Mutating a minibinder against the thioesterase THEM4

The target was acyl-coenzyme A thioesterase THEM4 from Nitrospirota, or possibly one domain of it, and the binder was a 64-residue minibinder. All structures and binding outcomes here were computed, and none was measured.

Target sequence: MEDDNYCFVCGEKNPHGLHLNFSFEEGKAFAELVTQKTHQGYKNIVHGGIISTLIDEAMVKTALLQGIPAITAEITVRFKNPLMVGERATVTATIEKMNKKIIETSAVVKKTDNTLIAEGHAKLLRQD

Starting design: NRSDEYRLIANFGRPRVIFLIPEDALLEAFELAALLRRIAPDVEITIYRPDGSVLATYRATARQ

Predicted starting complex, target first:
Amino acid sequence: MEDDNYCFVCGEKNPHGLHLNFSFEEGKAFAELVTQKTHQGYKNIVHGGIISTLIDEAMVKTALLQGIPAITAEITVRFKNPLMVGERATVTATIEKMNKKIIETSAVVKKTDNTLIAEGHAKLLRQD
Amino acid sequence: NRSDEYRLIANFGRPRVIFLIPEDALLEAFELAALLRRIAPDVEITIYRPDGSVLATYRATARQ
């Protein structure tokens, strides 16, 4: 696992990136995003790829920010409701369970009115 | 649940990526597949109907 600051979600050097900063409190990783036209897929809807990338990064961050290097082995993203360009969203991720080899994580993306946009689940392989 | 969702599967080996897409968002599923093919052209993508049958398969391309 390497970070060359070109990560689409948080990398500062990627000119097309989201440039998000994740905070970590009480076992959860958190970030906010106000979506832009460049994040559009179809009909002013934020592209599902953007949503899924946000979800994946958040779940990896829950392990990394606790000092546990891990790589994603499997990720599932469930889309629930569209997010429109210009709307503010939050992603929150947490560890559901963990053993010596596997971390199981979850994440949700919500609007400010608590509408569930998408949810994610992952199995991460520990690298420590 | 499965009866009301499409599944889009992209198998990078590691990770295996599964997207669960509401049946009324099929166009977004095709747009997602198009994005994935641009950023990861060497990965095969399969979209399954809610009943488990294959709706579409996008073959990996050798070049970018």

In the starting model, the binder's second strand lay alongside a target strand. Binder Arg16, Ile18 and Leu20 made backbone hydrogen bonds with target Ala73, Ile75, Val77 and Phe79, while binder Pro15, Val17, Phe19, Ile21 and Pro22 added packing. Salt bridges joined binder Arg16 to target Glu74 and binder Glu5 to target Arg78. The binder's first helix faced the target's loops, with Leu27 and Glu31 against target Tyr42, Leu32 against target Phe79, and Leu35 against target His47. This design served as the first running best.

Candidate 1. Predicted binding after R14V, V17I, F19V and L32F was greatly reduced. All four binder positions had touched the target, with Phe19 resting against target Ser52, Val77 and Phe79. The variant could not be placed reliably, and no single mutation could be blamed. The starting design remained the running best.

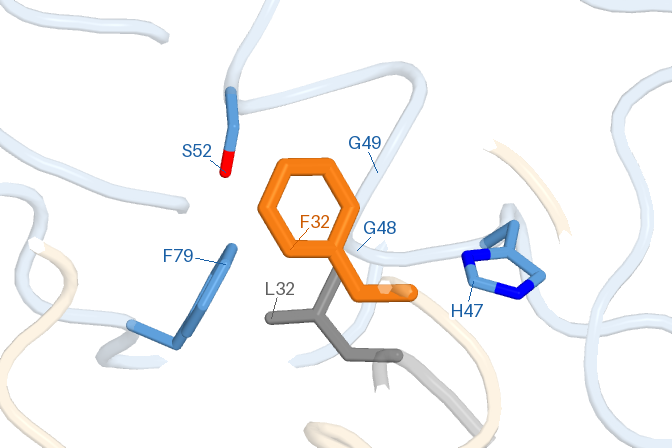
L32F near target His47, Gly48, Ser52 and Phe79, with the old side chain gray, the new one orange and target residues blue. Dashes in these pictures mark polar contacts in a single prediction; the discussion ignores those that don't recur across predictions.

Candidate 2. F12V yielded a binder predicted to grip the target far less firmly than the running best. Phe12, in the binder's first strand, had no consistent target contact, and the variant found no dependable binding position. The contacts did not explain the loss.

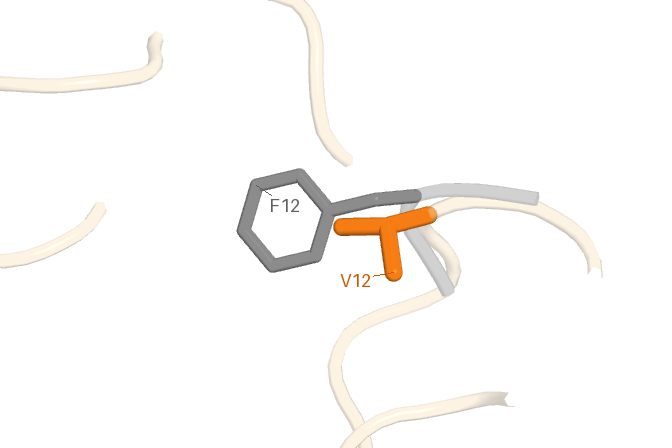
F12V laid onto the earlier design's pose, with no target residue close enough to draw.

Candidate 3. Introduced into this binder, E5R was a large setback for modelled binding. Binder Glu5 had formed a salt bridge with target Arg78, so arginine probably replaced attraction with repulsion between positive charges. The model gave no trustworthy complex in which to check this.

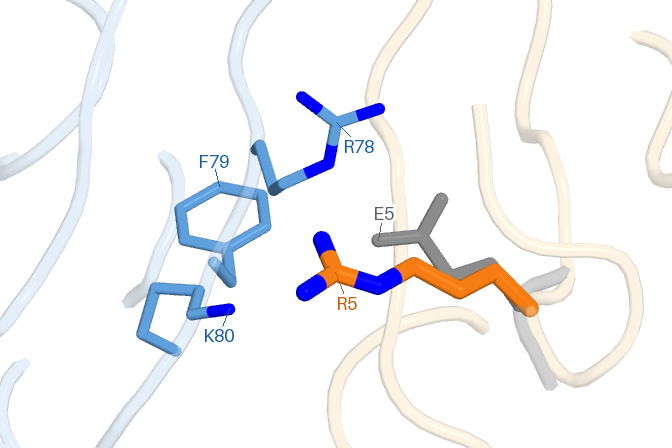
E5R laid onto the earlier design's pose, beside target Arg78, Phe79 and Lys80.

Candidate 4. The predicted effect of P15K on affinity was beneficial. Binder Pro15 had rested against target Thr72 and Ala73. Lysine kept the Thr72 contact and formed a salt bridge with target Asp56, a likely source of the gain. Binder Arg16 also gained packing against target Glu74, although binder Leu32 lost touch with target Phe79. P15K was carried forward.

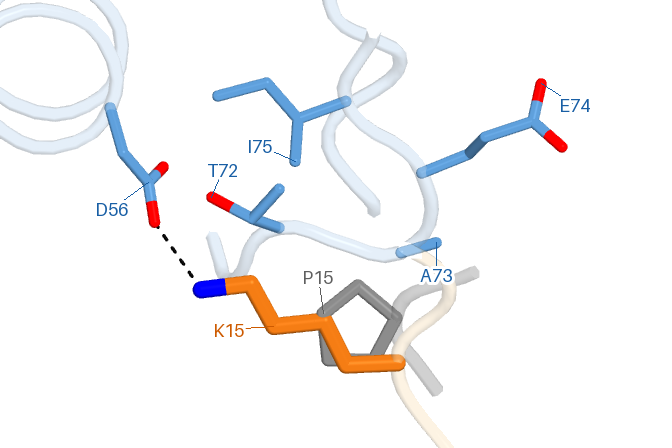
P15K with target Asp56, Thr72, Ala73 and Glu74.

Candidate 5. When L20D was put into the binder, predicted affinity fell steeply. Binder Leu20 had lain against target Thr76 and Arg78 within the paired strands, and the variant could not be positioned with confidence. Despite the nearby positive charge, aspartate probably offered too little nonpolar surface, and it generally suits strands poorly.

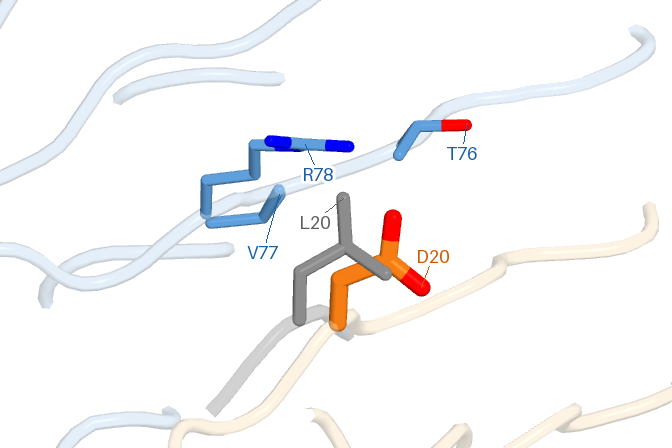
L20D beside target Thr76, Val77 and Arg78.

Candidate 6. The binder with I18E was predicted to underperform the running best by a wide margin. Binder Ile18 had contacted target Glu74 and Thr76. Glutamate preserved the backbone pairing and added a hydrogen bond to Thr76, but binder Arg16 lost its packing and salt bridge with Glu74. A second negative charge there seemed to disturb the existing pair.

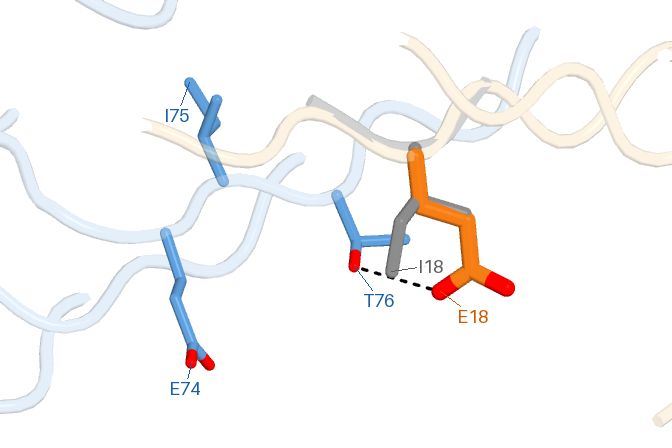
I18E with target Glu74, Ile75 and Thr76.

Candidate 7. Computed binding after R2P, E28A, E31R and V43A was much weaker. Of these binder residues, only Glu31 had held a steady target contact, against Tyr42. Reversing its charge may have mattered, but with simultaneous mutations and no reliable placement, the cause stayed open.

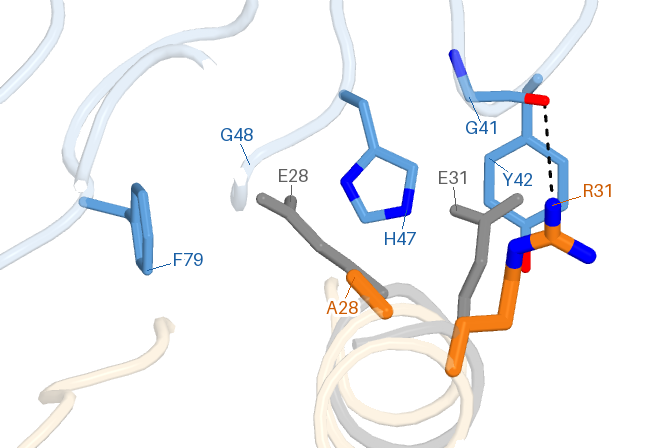
E31R and E28A near target Tyr42, His47, Gly48 and Phe79.

Candidate 8. L35K gave a binder expected to hold the target much less firmly. Leu35, on the binder's helix, had leaned against target His47, whereas lysine found no lasting partner. The binder shifted, and its Ile21 came away from target Phe79. This suggested that the helix needed a hydrophobic side chain here to stay seated.

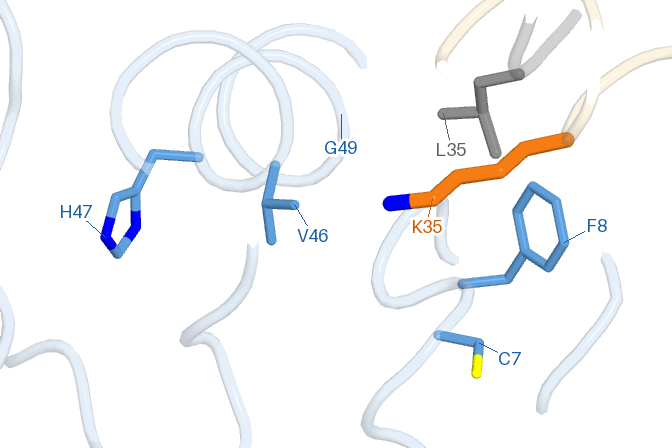
L35K near target Phe8, Val46, His47 and Gly49.

Candidate 9. In this binder, L20M was a setback for predicted binding. Methionine retained the backbone hydrogen bonds and the contact with target Arg78 but lost the one with target Thr76. Staying hydrophobic cost less than aspartate had, yet leucine's branched shape apparently spanned the two target residues better.

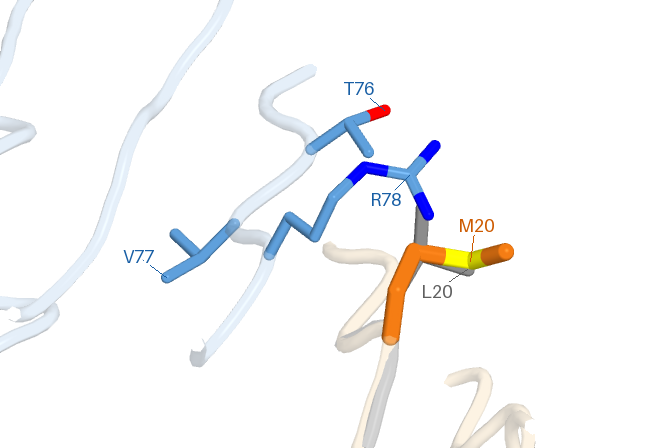
L20M alongside target Thr76, Val77 and Arg78.

Candidate 10. The effect of K15G on computed affinity was detrimental. Glycine gave up the salt bridge to target Asp56 and the packing against target Thr72, and only grazed target Ala73. The binder moved, and its Glu5 stopped packing against target Arg78. This supported the idea that the lysine side chain itself had helped, beyond simply replacing proline.

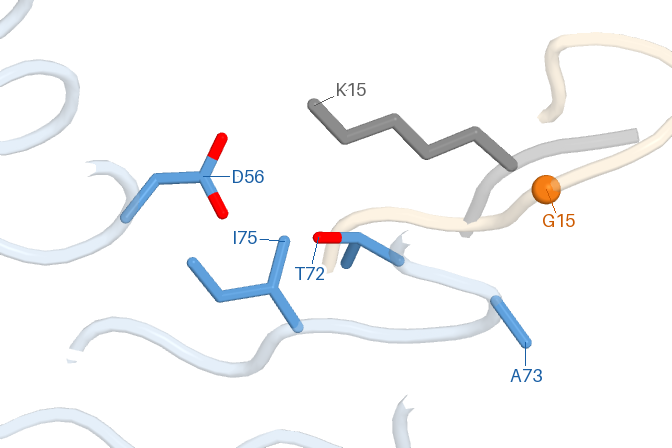
K15G with target Asp56, Thr72 and Ala73.

Candidate 11. When L20S, E31A, I47L and Q64N went into the binder, predicted affinity dropped sharply. No convincing complex emerged. Binder Leu20 had covered target Thr76 and Arg78, and binder Glu31 had met target Tyr42, while the other two positions lacked steady contacts. Shortening the interface side chains was the likelier cause, though neither mutation was isolated.

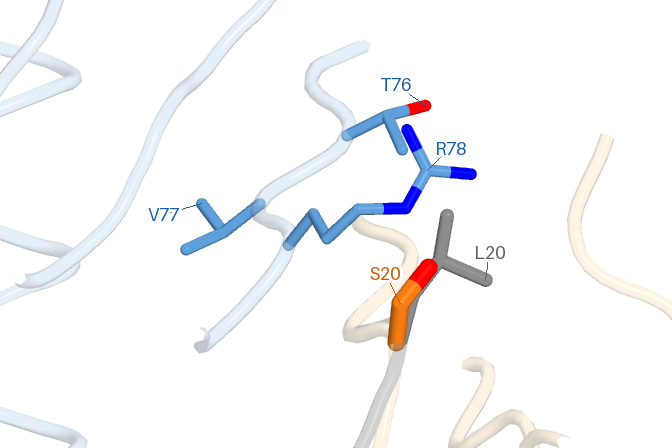
L20S laid onto the earlier design's pose, beside target Thr76, Val77 and Arg78.

Candidate 12. The binder with F12V was predicted to outbind the running best by a wide margin. Neither side chain steadily touched the target, but binder Pro22 gained contact with target Lys80, and binder Leu32 with target Gly48 and Phe79. The effect therefore looked indirect, perhaps through repacking within the binder. The same mutation had done great harm in candidate 2, which differed only in lacking P15K, so its value depended on the background. F12V joined P15K in the running best.

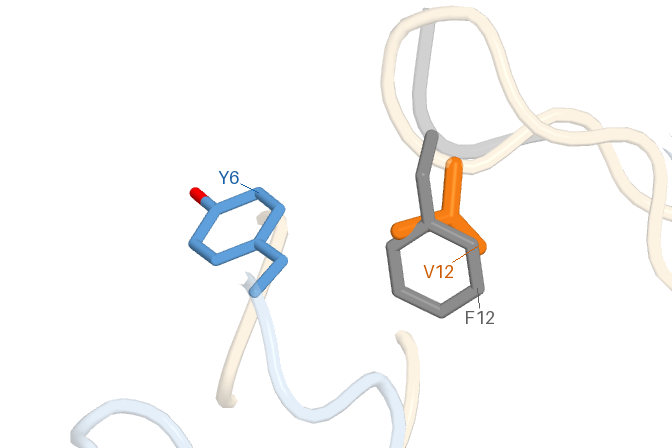
F12V with target Tyr6.

Candidate 13. Modelled binding after R2Q, R14N, K15H and L32S was severely reduced, and the binder's position became uncertain. The mutations replaced both the lysine paired with target Asp56 and the leucine seated against target Gly48 and Phe79. Either loss could have contributed, as could the two loop mutations.

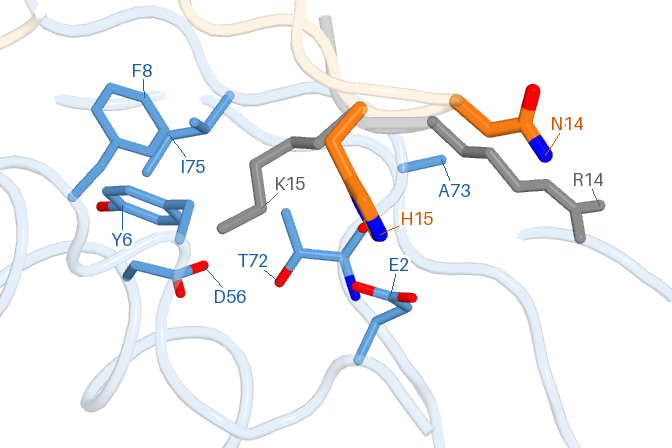
K15H and R14N near target Tyr6, Asp56, Thr72 and Ala73.

Candidate 14. L20Q produced a binder with a far looser predicted grip than the running best. No reliable arrangement replaced the one in which leucine had met target Thr76 and Arg78. Glutamine is close to methionine in size, so its larger penalty, albeit in a different background, pointed to polarity as a problem here.

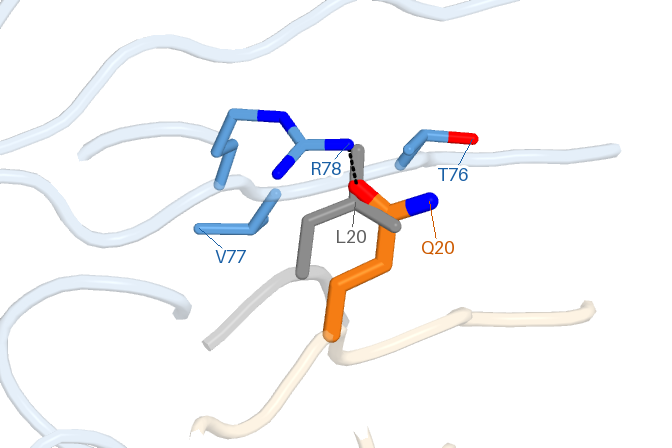
L20Q next to target Thr76, Val77 and Arg78.

Candidate 15. Introduced together, R2P, R14N, L35F and L36K were a setback for predicted binding. Binder Phe35 kept the contact with target His47 and reached target Gly49, while R2P removed a positive charge near target Arg78 and Lys80. Binder position 14 still only brushed target Ala73, and position 36 lost a faint contact with target Phe8. These contacts did not account for the decline, and the set was dropped.

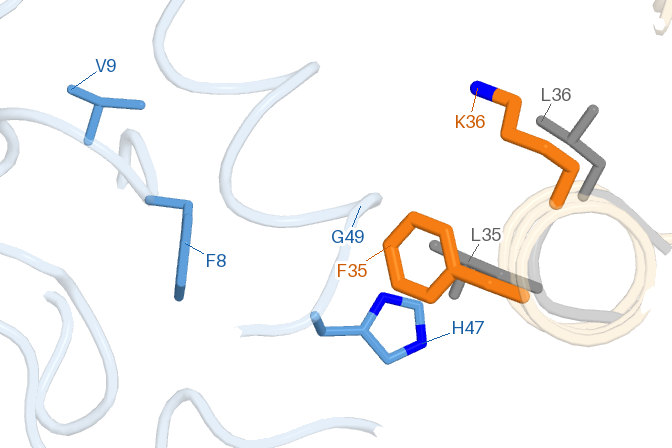
L35F and L36K near target Phe8, Val9, His47 and Gly49.

Candidate 16. The expected effect of R16M on affinity was strongly detrimental. Methionine maintained the backbone hydrogen bonds to target Ala73 and Ile75 but lost the salt bridge and packing with target Glu74. Binder Leu32 also parted from target Gly48 and Phe79. Backbone pairing apparently could not compensate for the missing charged side chain.

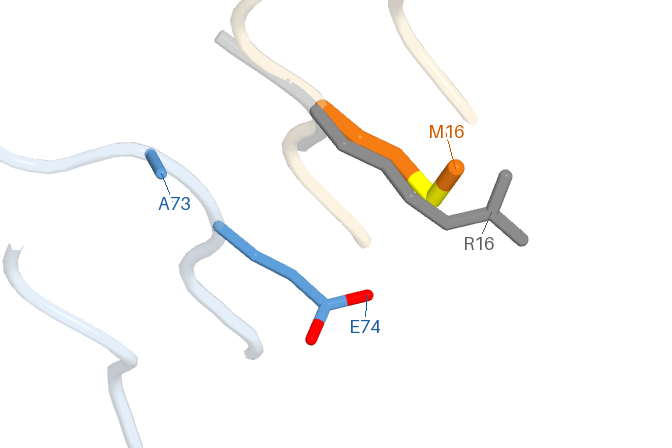
R16M with target Ala73 and Glu74.

Candidate 17. When R2K, E5V, E28L and L35F were put into the binder, predicted affinity rose. Binder Leu28 settled against target Phe79, where glutamate had only skimmed target Ile45, and binder Phe35 covered target His47 and Gly49. Binder Leu27 and Glu31 gained hydrogen bonds to target Tyr42 and Gly48, respectively. Binder Val5 gave up the salt bridge to target Arg78, while position 2 no longer held a positive charge near it. Better helix packing plausibly outweighed the lost bridge, but no mutation could be credited alone. All four were carried forward.

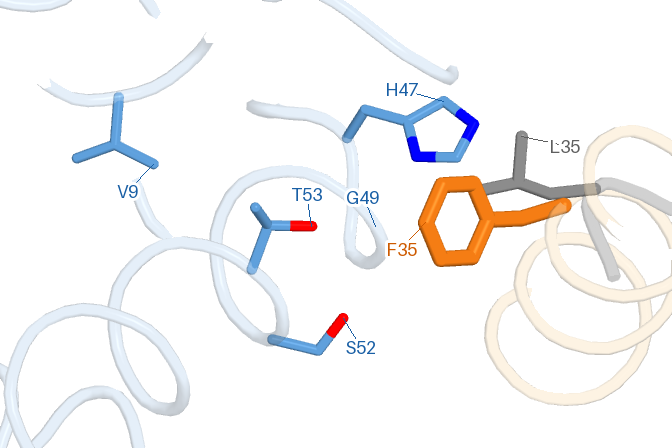
L35F with target Val9, His47, Gly49, Ser52 and Thr53.

Candidate 18. The binder with L27F roughly matched the running best in predicted binding. Phenylalanine stayed against target Tyr42 and reached target Ile45, but the backbone hydrogen bond to Tyr42 disappeared. Gain and loss may have cancelled, and the binder kept Leu27.

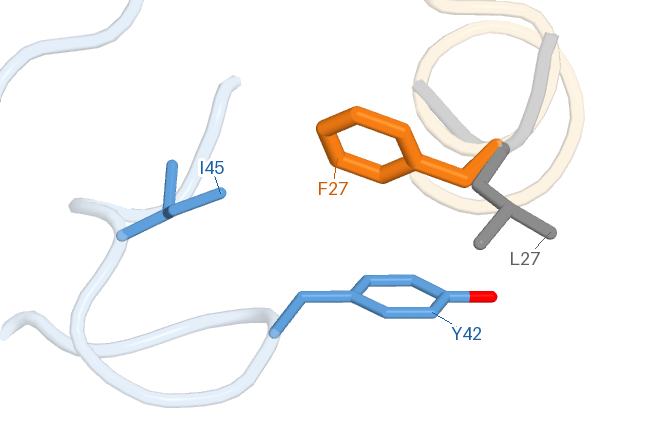
L27F beside target Tyr42 and Ile45.

The best design overall was candidate 17, which carried R2K, E5V, F12V, P15K, E28L and L35F. Its predicted binding was far better than that of the starting design, and its interface was modelled with confidence.

Final design: NKSDVYRLIANVGRKRVIFLIPEDALLLAFELAAFLRRIAPDVEITIYRPDGSVLATYRATARQ

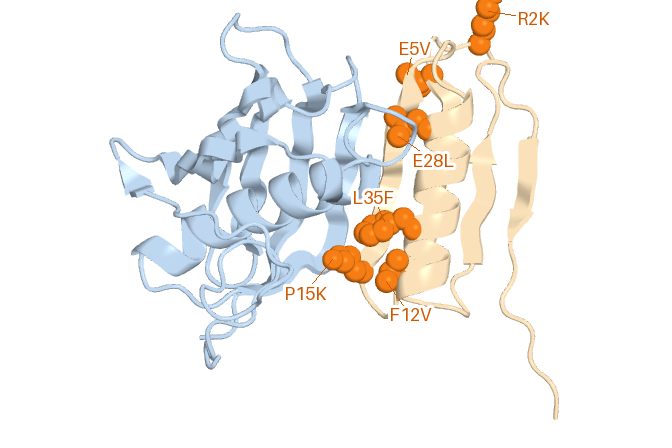
The whole final complex, with the target pale blue, the binder pale orange and side chains that differ from the start as orange spheres.

Against this target, the predictions favored a binder strand paired with target Ala73 through Phe79 by the backbones of binder positions 16, 18 and 20. At one end they favored long, positive side chains, with binder Lys15 and Arg16 meeting target Asp56 and Glu74. Beyond these ran the binder's nonpolar Val17, Ile18, Phe19, Leu20 and Pro22. Leucine fared best of the residues tried at position 20, where it spanned target Thr76 and Arg78.

On the helix, the favored design set hydrophobic side chains against the target's loops: leucine or phenylalanine at binder position 27 for target Tyr42, leucines at 28 and 32 for target Phe79, and phenylalanine at 35 for target His47 and Gly49. Binder Glu31 supplied hydrogen bonds to the target backbone. The evidence for binder Leu28, Glu31, Leu32 and Phe35 came only from modelled contacts and grouped mutations.

The predictions argued against glycine at binder position 15, methionine at 16, glutamate at 18, polar or acidic side chains at 20, lysine at 35, and arginine at 5 opposite target Arg78. They favored valine at binder position 12 only once Lys15 was present, which made a case for retesting a rejected mutation after the running best has changed.